Nanobody mutations against a putative bacterial pre-16S rRNA nuclease

The target was a bacterial protein annotated as a putative pre-16S rRNA nuclease. Its site combined a loop and the strand following it with nearby helical surface.

Target sequence: MRILGLDLGSKTIGVAVSDPLGFTAQGLTTVRRTNKEKDIAEIKKFCDEYDAKVIVIGLPKNMNGTIGPSGEIAMAFGKVIEEELNVEVKFWDERLTTVAAHKAMLEADLSRNKRKKIVDKVASTYILQGYLDMISRK

Starting nanobody (VHH): QVQLVESGGGLVQPGGRLRLSCAASGFTFSDFNMQWYRQSPGTERELVAAINYRNGSADYGDSVKGRFTISRDNAKTTVYLEMNSLKPEDTATYYCSAGLFGLQYWGRGTQVTVSS

The predicted pose of the binder on its target:
């Protein structure tokens, strides 16, 4: 079973997919947002291609743990995805990015600029990998 | 500089066994999930085994489950693939891979050929 990860931005949607065994998040693409109907159609194409029945969506929260406008938008989008694509949507608290993940990237001998560039471009892989790591602790 | 070097491939008869090794350097091995992929000409790369960096749990593709065993030795920065009951359809180039947060490092591969 493949799992998709989504990073919902105002202009783009970052898309990641789990490996076939569910261990490692792999970046797929960045979708340019246009309107809700077209955005959902793009996500459906990935769900069909990978036979994905679970989608993990990053959930931005205020520092005090409450849901702000960006989080409300993410939850509303996730509800539409569940209903239209008949998939289960999971939300991943974006504050849960692990220090170990950042430490591992630093120790993989990436330059500071290269590390920042990778992090900025692959936020969906952080979201999905966090979820995969949580479920693999069993 | 990141390096993954596979070894242990070769020619073996059906029903035989092989042990592949992948020596890793240039990154913090204990923080990466490790995988074995394989590819035959004209096909897509297939994930055959993966082992979790956190607790060492492993899983396998359906075609090799029960016959292949992945393991890792963090002290030697090496991942292994024990292959038993080999079949002609296991013939492929086998690639070691290391993955973390969208990063994927690849070895050059080692050939395994199962034939009479």
């Amino acid at each position: 079973m493949r799992i998709l990860g989504l990073d919902l931005g105002s202009k783009t949607i970052g898309v990641a997919v789990s490996d076939p065994l569910g261990f490692t998040a792999q970046g797929l693409t960045t979708v340019r947002r246009t309107n809700k109907e077209k955005d959902i159609a793009e996500i459906k194409k990935f769900c069909d291609e990978y036979d994905a029945k679970v989608i993990v969506i990053g959930l931005p929260k205020n520092m005090n743990g409450t849901i702000g406008p960006s989080g409300e938008i993410a939850m509303a989008f996730g509800k539409v995805i569940e209903e239209e694509l008949n998939v289960e949507v999971k939300f991943w608290d974006e504050r849960l990015t692990t220090v170990a993940a950042h430490k591992a990237m630093l120790e993989a001998d990436l330059s500071r600029n290269k590390r920042k560039k990778i992090v900025d471009k692959v936020a969906s892989t952080y979201i999905l990998q966090g979820y995969l790591d949580m479920i693999s602790r069993k | 500089q990141v390096q993954l070097v596979e070894s242990g491939g070769g020619l073996v008869q059906p029903g035989g066994r092989l042990r592949l090794s992948c020596a890793a350097s240039g990154f913090t091995f204990s923080d990466f999930n490790m995988q074995w992929y394989r590819q035959s000409p004209g096909t897509e790369r297939e994930l055959v085994a993966a082992i979790n960096y956190r607790n060492g749990s492993a899983d396998y593709g359906d075609s090799v489950k029960g016959r292949f065993t992945i393991s890792r030795d963090n002290a030697k920065t090496t991942v292994y693939l024990e292959m038993n009951s080999l079949k002609p359809e296991d013939t492929a180039t086998y690639y070691c891979s290391a993955g973390l947060f969208g990063l994927q490092y690849w070895g050059r591969g080692t050939q395994v050929t199962v034939s009479s």

Residues were numbered sequentially along each chain, without an antibody numbering scheme. Nothing was measured, and every structure and binding outcome came from computation.

In the starting model, the nanobody's framework and CDR2 covered the target loop from Asp19 to Thr24, where CDR1 also made hydrogen bonds. CDR3 reached the target's Ala104, Tyr126 and Gln129. Each variant was built on and compared with the parent, meaning the best design up to that point.

G99Y, in CDR3, was predicted to weaken binding. The nanobody's Gly99 had only grazed the target's Thr24, and with tyrosine there the complex could not be modelled reliably. The ring probably needed more room than was available beside the target loop.

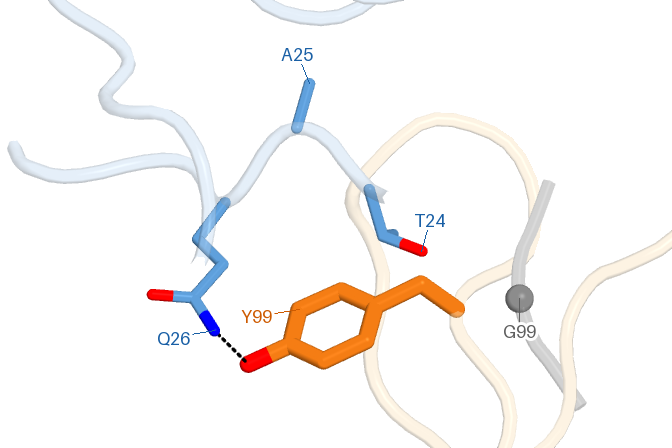
G99Y beside the target's Thr24, Ala25 and Gln26, with the old side chain gray, the new one orange and target residues blue. Here and below, any dashes link polar atoms that lie close in one sampled model; the text goes by what most predictions agree on, which may be fewer bonds.

F27V, in CDR1, left predicted binding about the same. Phe27 had brushed the target's Glu107, and the smaller valine made no consistent contact. That marginal touch apparently contributed little.

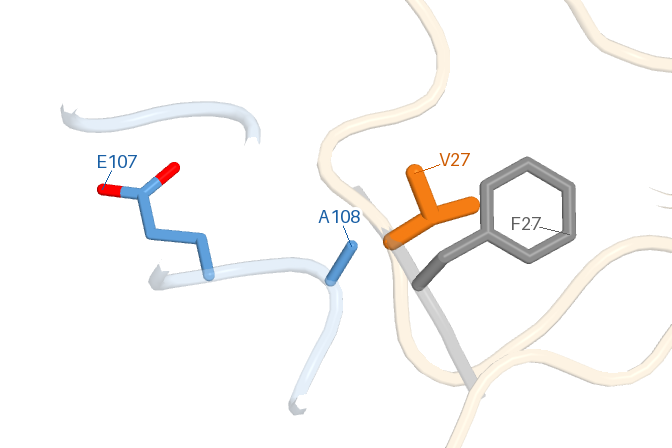
F27V near the target's Glu107 and Ala108.

The CDR3 mutation F101P was predicted to weaken binding. Phe101 had rested against the target's Ala101, Tyr126 and Gln129, whereas the proline variant had no dependable placement. Proline removes the aromatic surface and the backbone NH and restricts the loop's shape, any of which could have mattered.

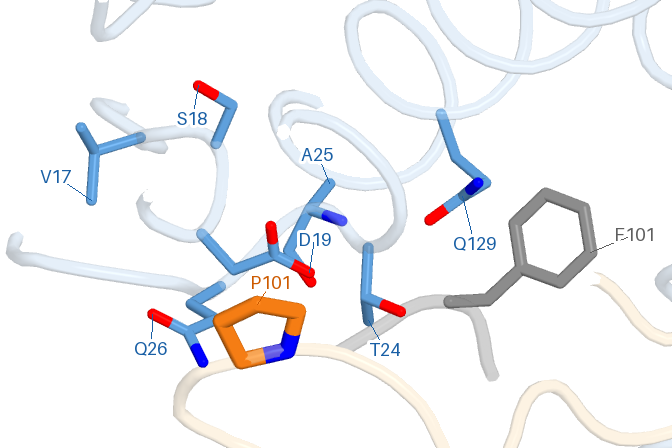
F101P laid onto the parent's pose, near the target's Thr24, Ala25, Gln26 and Gln129.

Predicted binding also weakened with N33F in CDR1. Asn33 had hydrogen-bonded to the target's Thr24 and to the backbone of Phe23. A phenyl ring cannot replace those bonds, which may be why the model found no convincing arrangement for this variant.

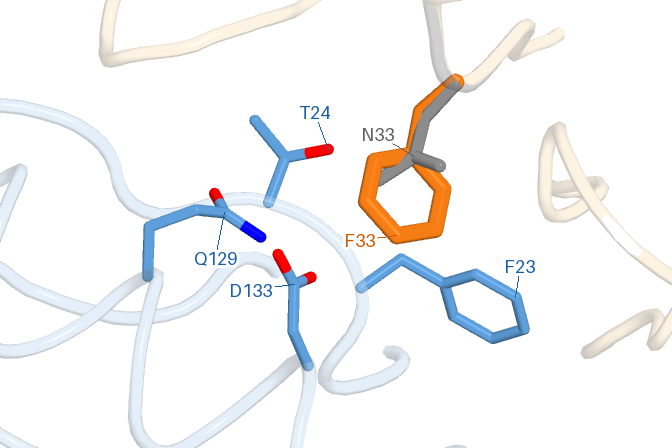
N33F laid onto the parent's pose, with the target's Phe23, Thr24, Gln129 and Asp133.

Y53R, in CDR2, was predicted to strengthen binding. Tyr53 had scarcely reached the target's Asp133, but arginine formed a salt bridge with it. A long, positive side chain seemed well matched to this helical acid, and the variant became the parent.

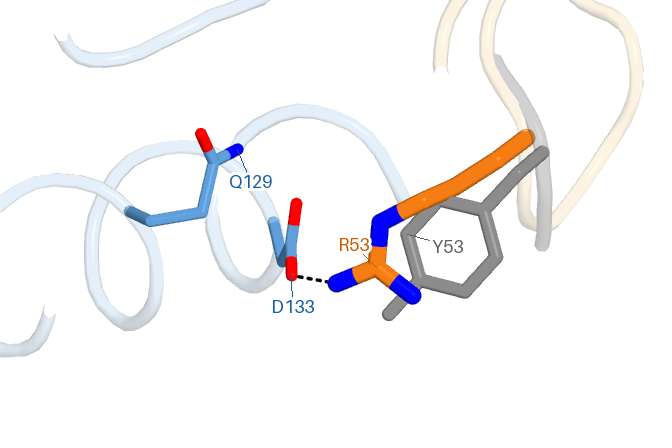
Y53R with the target's Gln129 and Asp133.

Combining N52Y and R54K in CDR2 with L100F in CDR3 was predicted to weaken binding greatly. In the parent, Asn52 lay against the target's Phe23, Arg54 lay against Asp133 and close to the like-charged Arg137, and Leu100 skimmed Thr24 and Ala104. The variant could not be placed with confidence. The added rings may have crowded the interface, but no single mutation could be blamed.

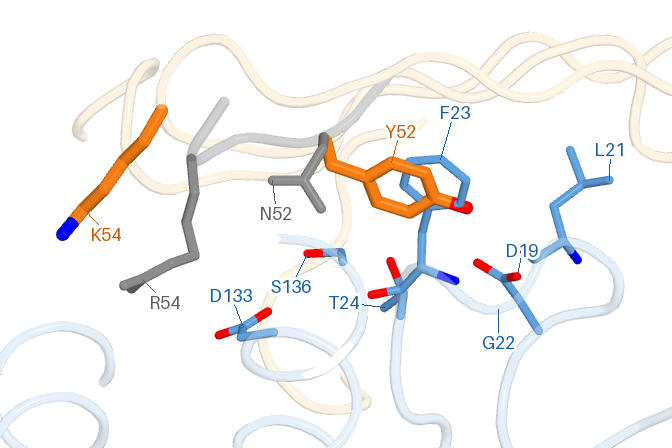
R54K and N52Y laid onto the parent's pose, near the target's Gly22, Phe23, Asp133 and Ser136.

With S57Y in CDR2, the prediction was for stronger binding. Ser57 had made only slight contact with the target's Phe23, while tyrosine settled against both Phe23 and Lys138. The larger aromatic side chain probably covered hydrophobic surface that serine left exposed. Tyr57 was carried forward alongside Arg53.

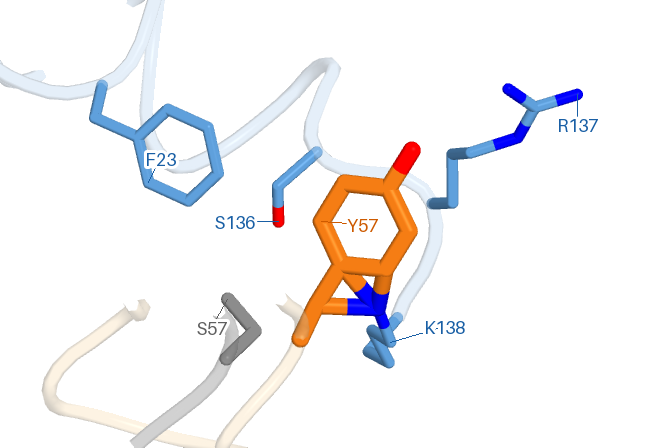
S57Y with the target's Phe23, Ser136, Arg137 and Lys138.

A variant carrying D31W in CDR1 and the CDR2 reversions R53Y and Y57S was predicted to bind far more weakly, and the nanobody shifted on the target. The salt bridge to the target's Asp133 disappeared, as did position 57's close contact with Phe23 and Lys138. Neither aspartate nor tryptophan at position 31 touched the target consistently. Undoing the earlier gains plausibly explained much of the loss, although an effect of tryptophan could not be excluded.

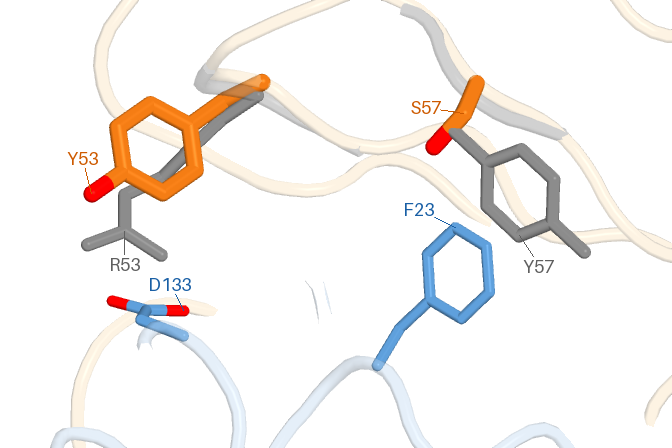
R53Y and Y57S near the target's Phe23 and Asp133, with the parent laid onto the variant's pose.

R54I, in CDR2, was predicted to strengthen binding. Arg54 had only a glancing contact with the target's Asp133 in this parent, and earlier models had put it near the like-charged Arg137. Isoleucine nestled against both, suggesting that an uncharged side chain could use their surface without repulsion. The mutation was kept, even though the nanobody's Tyr57 no longer lay against the target's Lys138.

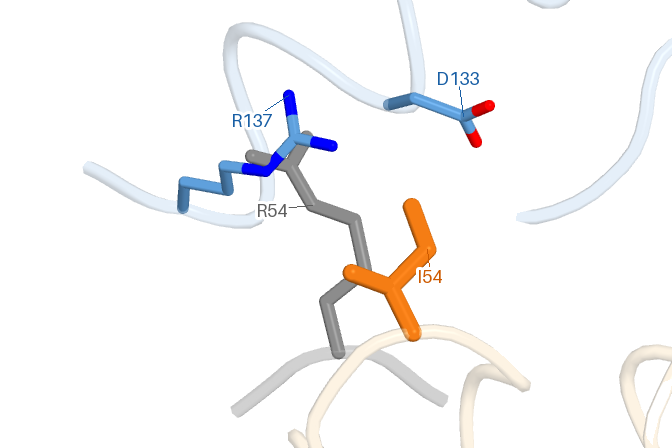
R54I with the target's Asp133 and Arg137.

Weaker binding was predicted for F101R in CDR3. Like Phe101, arginine lay against the target's Tyr126 and Gln129 and made a backbone hydrogen bond to Thr125, and it added one to Gln129. It lost contact with the target's Ala101, however, and the nanobody's Leu100 left the target's Ala104. A flexible, charged side chain may have suited this spot less well than an aromatic ring, despite the extra bond.

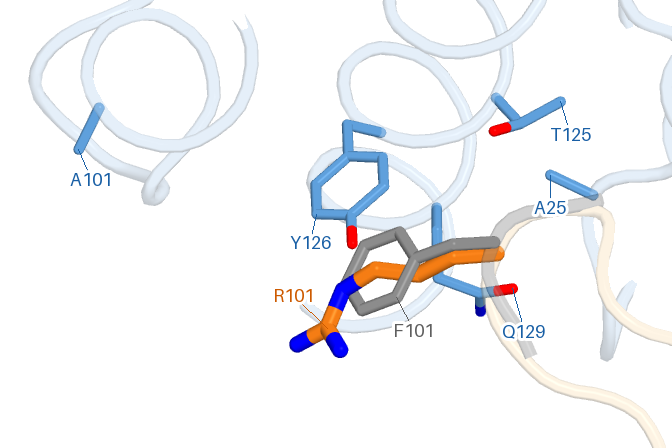
F101R with the target's Ala25, Ala101, Thr125, Tyr126 and Gln129.

N33F, tried again on the current parent, was predicted to weaken binding sharply. This time the ring was modelled against the target's Phe23, Thr24 and Gln129, replacing the hydrogen bonds of Asn33. The nanobody's Gln35 also lost its bond to Thr24, and its Ile54 came away from Asp133. New surface contact apparently could not make up for disrupting the polar network on the target loop.

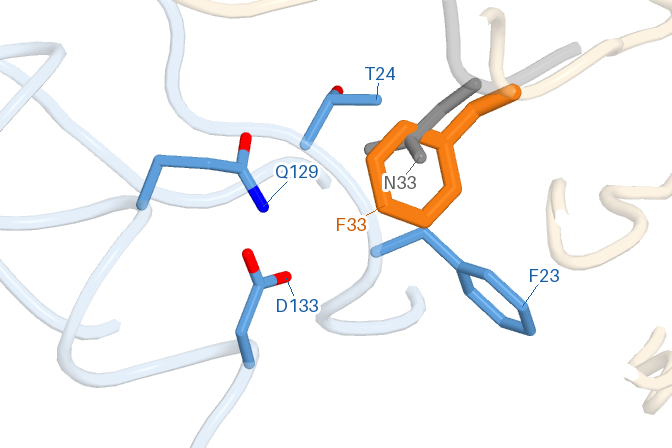
N33F among the target's Phe23, Thr24, Gln129 and Asp133.

N33R, Y57H and L103F, one in each CDR, together gave much weaker predicted binding. Asn33 had bonded to the target's Phe23 backbone and Thr24, Tyr57 had covered Phe23, and Leu103 had lightly touched Ala104, Ala108, Leu110 and Ile118. No trustworthy complex emerged for the variant. Losing Asn33 was a likely contributor, given the N33F results, but the mutations were not separated.

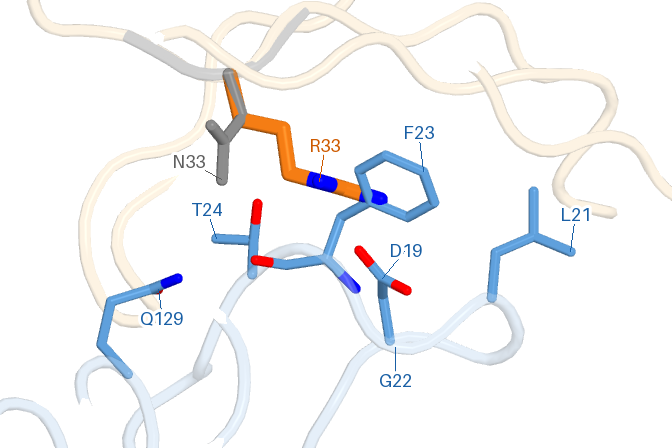
N33R laid onto the parent's pose, near the target's Gly22, Phe23, Thr24 and Gln129.

In CDR3, G102F was predicted to weaken binding. Gly102 had formed a backbone-to-backbone hydrogen bond with Ala25 on the target's strand. Phenylalanine gave this up and instead met the target's Ala104, Ala108, Ile118 and Val122, while the nanobody's Leu103 gained contact with Glu107. Glycine probably allowed a close approach to the strand that was worth more than the added hydrophobic contact.

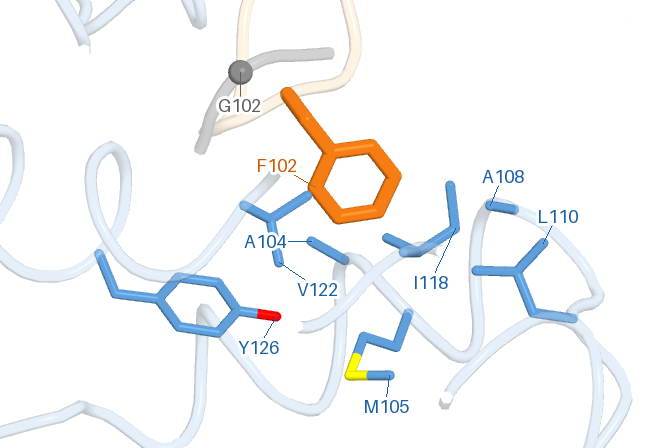
G102F with the target's Ala104, Ala108, Ile118 and Val122.

The CDR2 mutation N52R likewise weakened predicted binding. Asn52 had lain against the target's Phe23 and hydrogen-bonded to Ser136. Arginine still touched both but bonded to the backbone of Gly22 instead. The nanobody's Ile54 also lost the target's Arg137, and its Leu100 lost Ala104, suggesting that the longer side chain disturbed the surrounding fit.

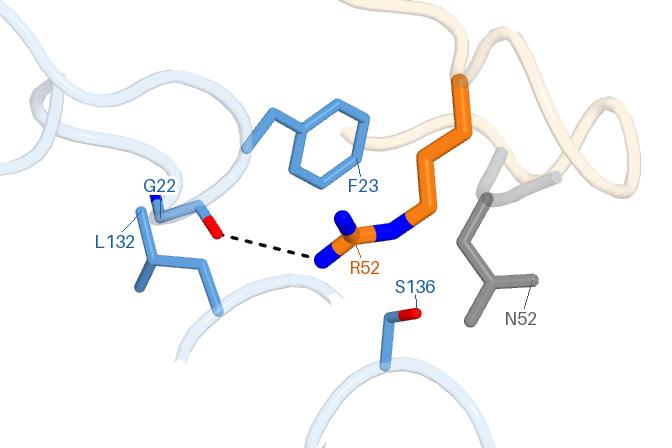
N52R with the target's Gly22, Phe23, Leu132 and Ser136.

G99A, in CDR3, made no clear difference to predicted binding, and the parent was retained. The new methyl group made fuller contact with the target's Thr24 than glycine had, while the nanobody's Leu100 lost contact with the target's Ala104. Taken with G99Y, this suggested room for a small side chain but little to gain from one.

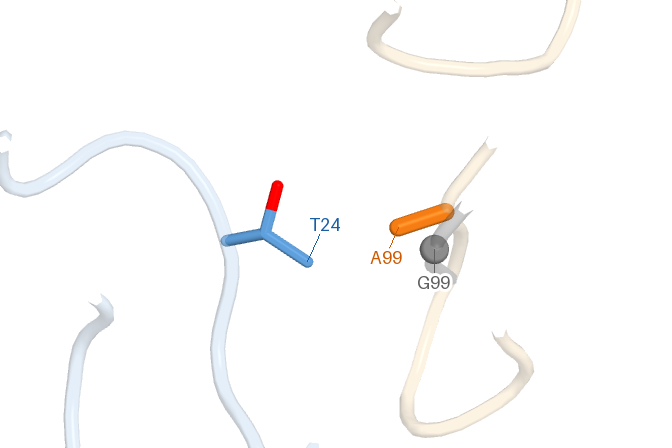
G99A beside the target's Thr24.

L100I, F101Y and Q104T, all in CDR3, were jointly predicted to strengthen binding. Leu100 had contacted the target's Ala104, whereas Ile100 lay against Gln129. Tyr101 kept the backbone hydrogen bond to Thr125 and the contacts with Tyr126 and Gln129, though not with the target's Ala101. The nanobody's Gln104 had grazed the target's Thr24 and Gln26, and threonine made no lasting contact. A better fit around Gln129 was one possible explanation, but no mutation could be credited alone. All three passed into the new parent.

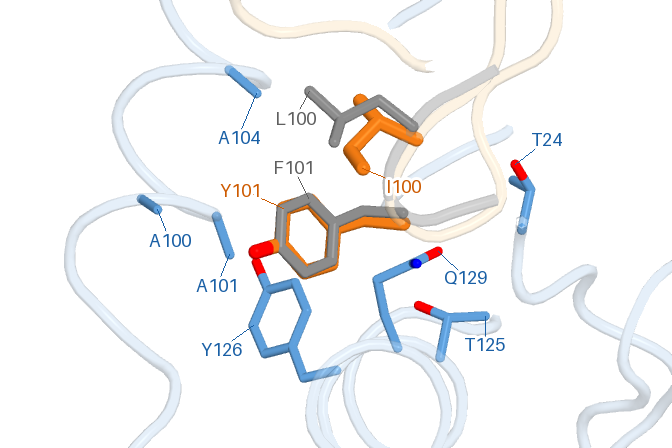
F101Y and L100I with the target's Ala101, Ala104, Thr125, Tyr126 and Gln129.

A large drop in predicted binding followed T28Y in CDR1, Y57L in CDR2 and Y105R in CDR3. Positions 28 and 105 made no regular target contact before or after. Leu57 hardly reached the target's Phe23, which Tyr57 had covered, and the nanobody's Asp59 moved from Phe23 to Leu21. Its Asn55 gained a hydrogen bond to the backbone of the target's Ser136. Uncovering Phe23 was the most visible cost, although the other mutations could have acted indirectly.

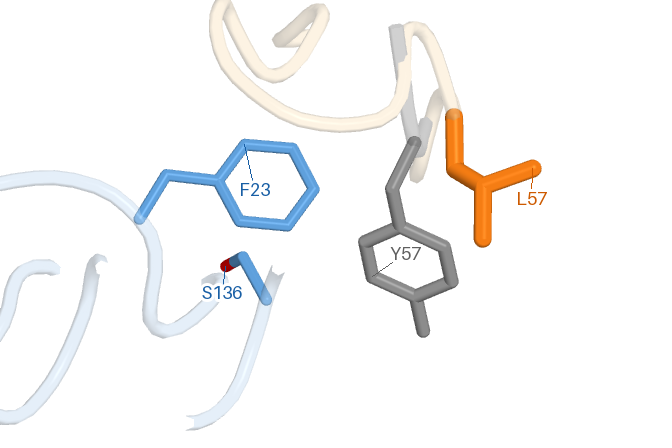
Y57L with the target's Phe23 and Ser136.

I100Q, in CDR3, was predicted to weaken binding. Ile100 had rested against the target's Gln129, and glutamine contacted the target's Ala104 instead. This suggested that, in this parent, a branched nonpolar side chain against Gln129 was more useful than a flexible polar one against Ala104. Isoleucine stayed.

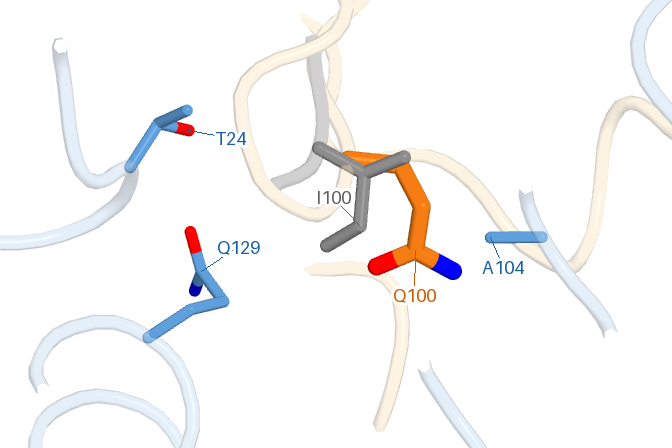
I100Q with the target's Thr24, Ala104 and Gln129.

The best design overall carried Y53R, R54I, S57Y, L100I, F101Y and Q104T. It was predicted to bind far more strongly than the starting nanobody, and its interface was modelled with confidence.

Final nanobody: QVQLVESGGGLVQPGGRLRLSCAASGFTFSDFNMQWYRQSPGTERELVAAINRINGYADYGDSVKGRFTISRDNAKTTVYLEMNSLKPEDTATYYCSAGIYGLTYWGRGTQVTVSS

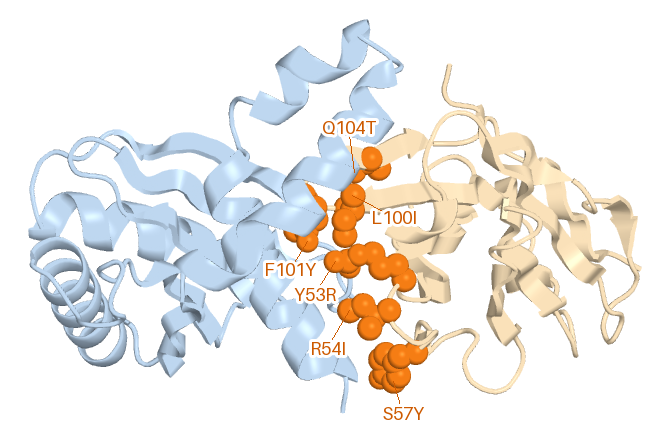
The whole final complex, with the target pale blue, the nanobody pale orange and side chains that differ from the start as orange spheres.

At the target's loop, the predictions favored compact polar side chains next to hydrophobic cover. The nanobody's Asn33 and Gln35 hydrogen-bonded to Thr24, and Asn33 also held the Phe23 backbone. Its Ala50, Asn52, Tyr57 and Asp59 surrounded Phe23, with an aromatic ring preferred over serine at position 57. Framework Leu47, which was never varied, covered the target's Asp19, Pro20 and Leu21.

Along the target's helical surface, the predictions favored a positive side chain at nanobody position 53 for Asp133, an uncharged one at 54 beside Arg137, and asparagine at 52 to bond with Ser136. In CDR3 they favored isoleucine at 100 against the target's Gln129, an aromatic residue at 101 against Tyr126 and Gln129 with its backbone bonded to Thr125, and glycine at 102 to pair with Ala25. They argued against bulky side chains at nanobody positions 33, 52, 99 and 102, proline or arginine at 101, and glutamine at 100. New contacts did not improve predicted binding when they came at the expense of the existing hydrogen bonds at positions 33, 52 or 102.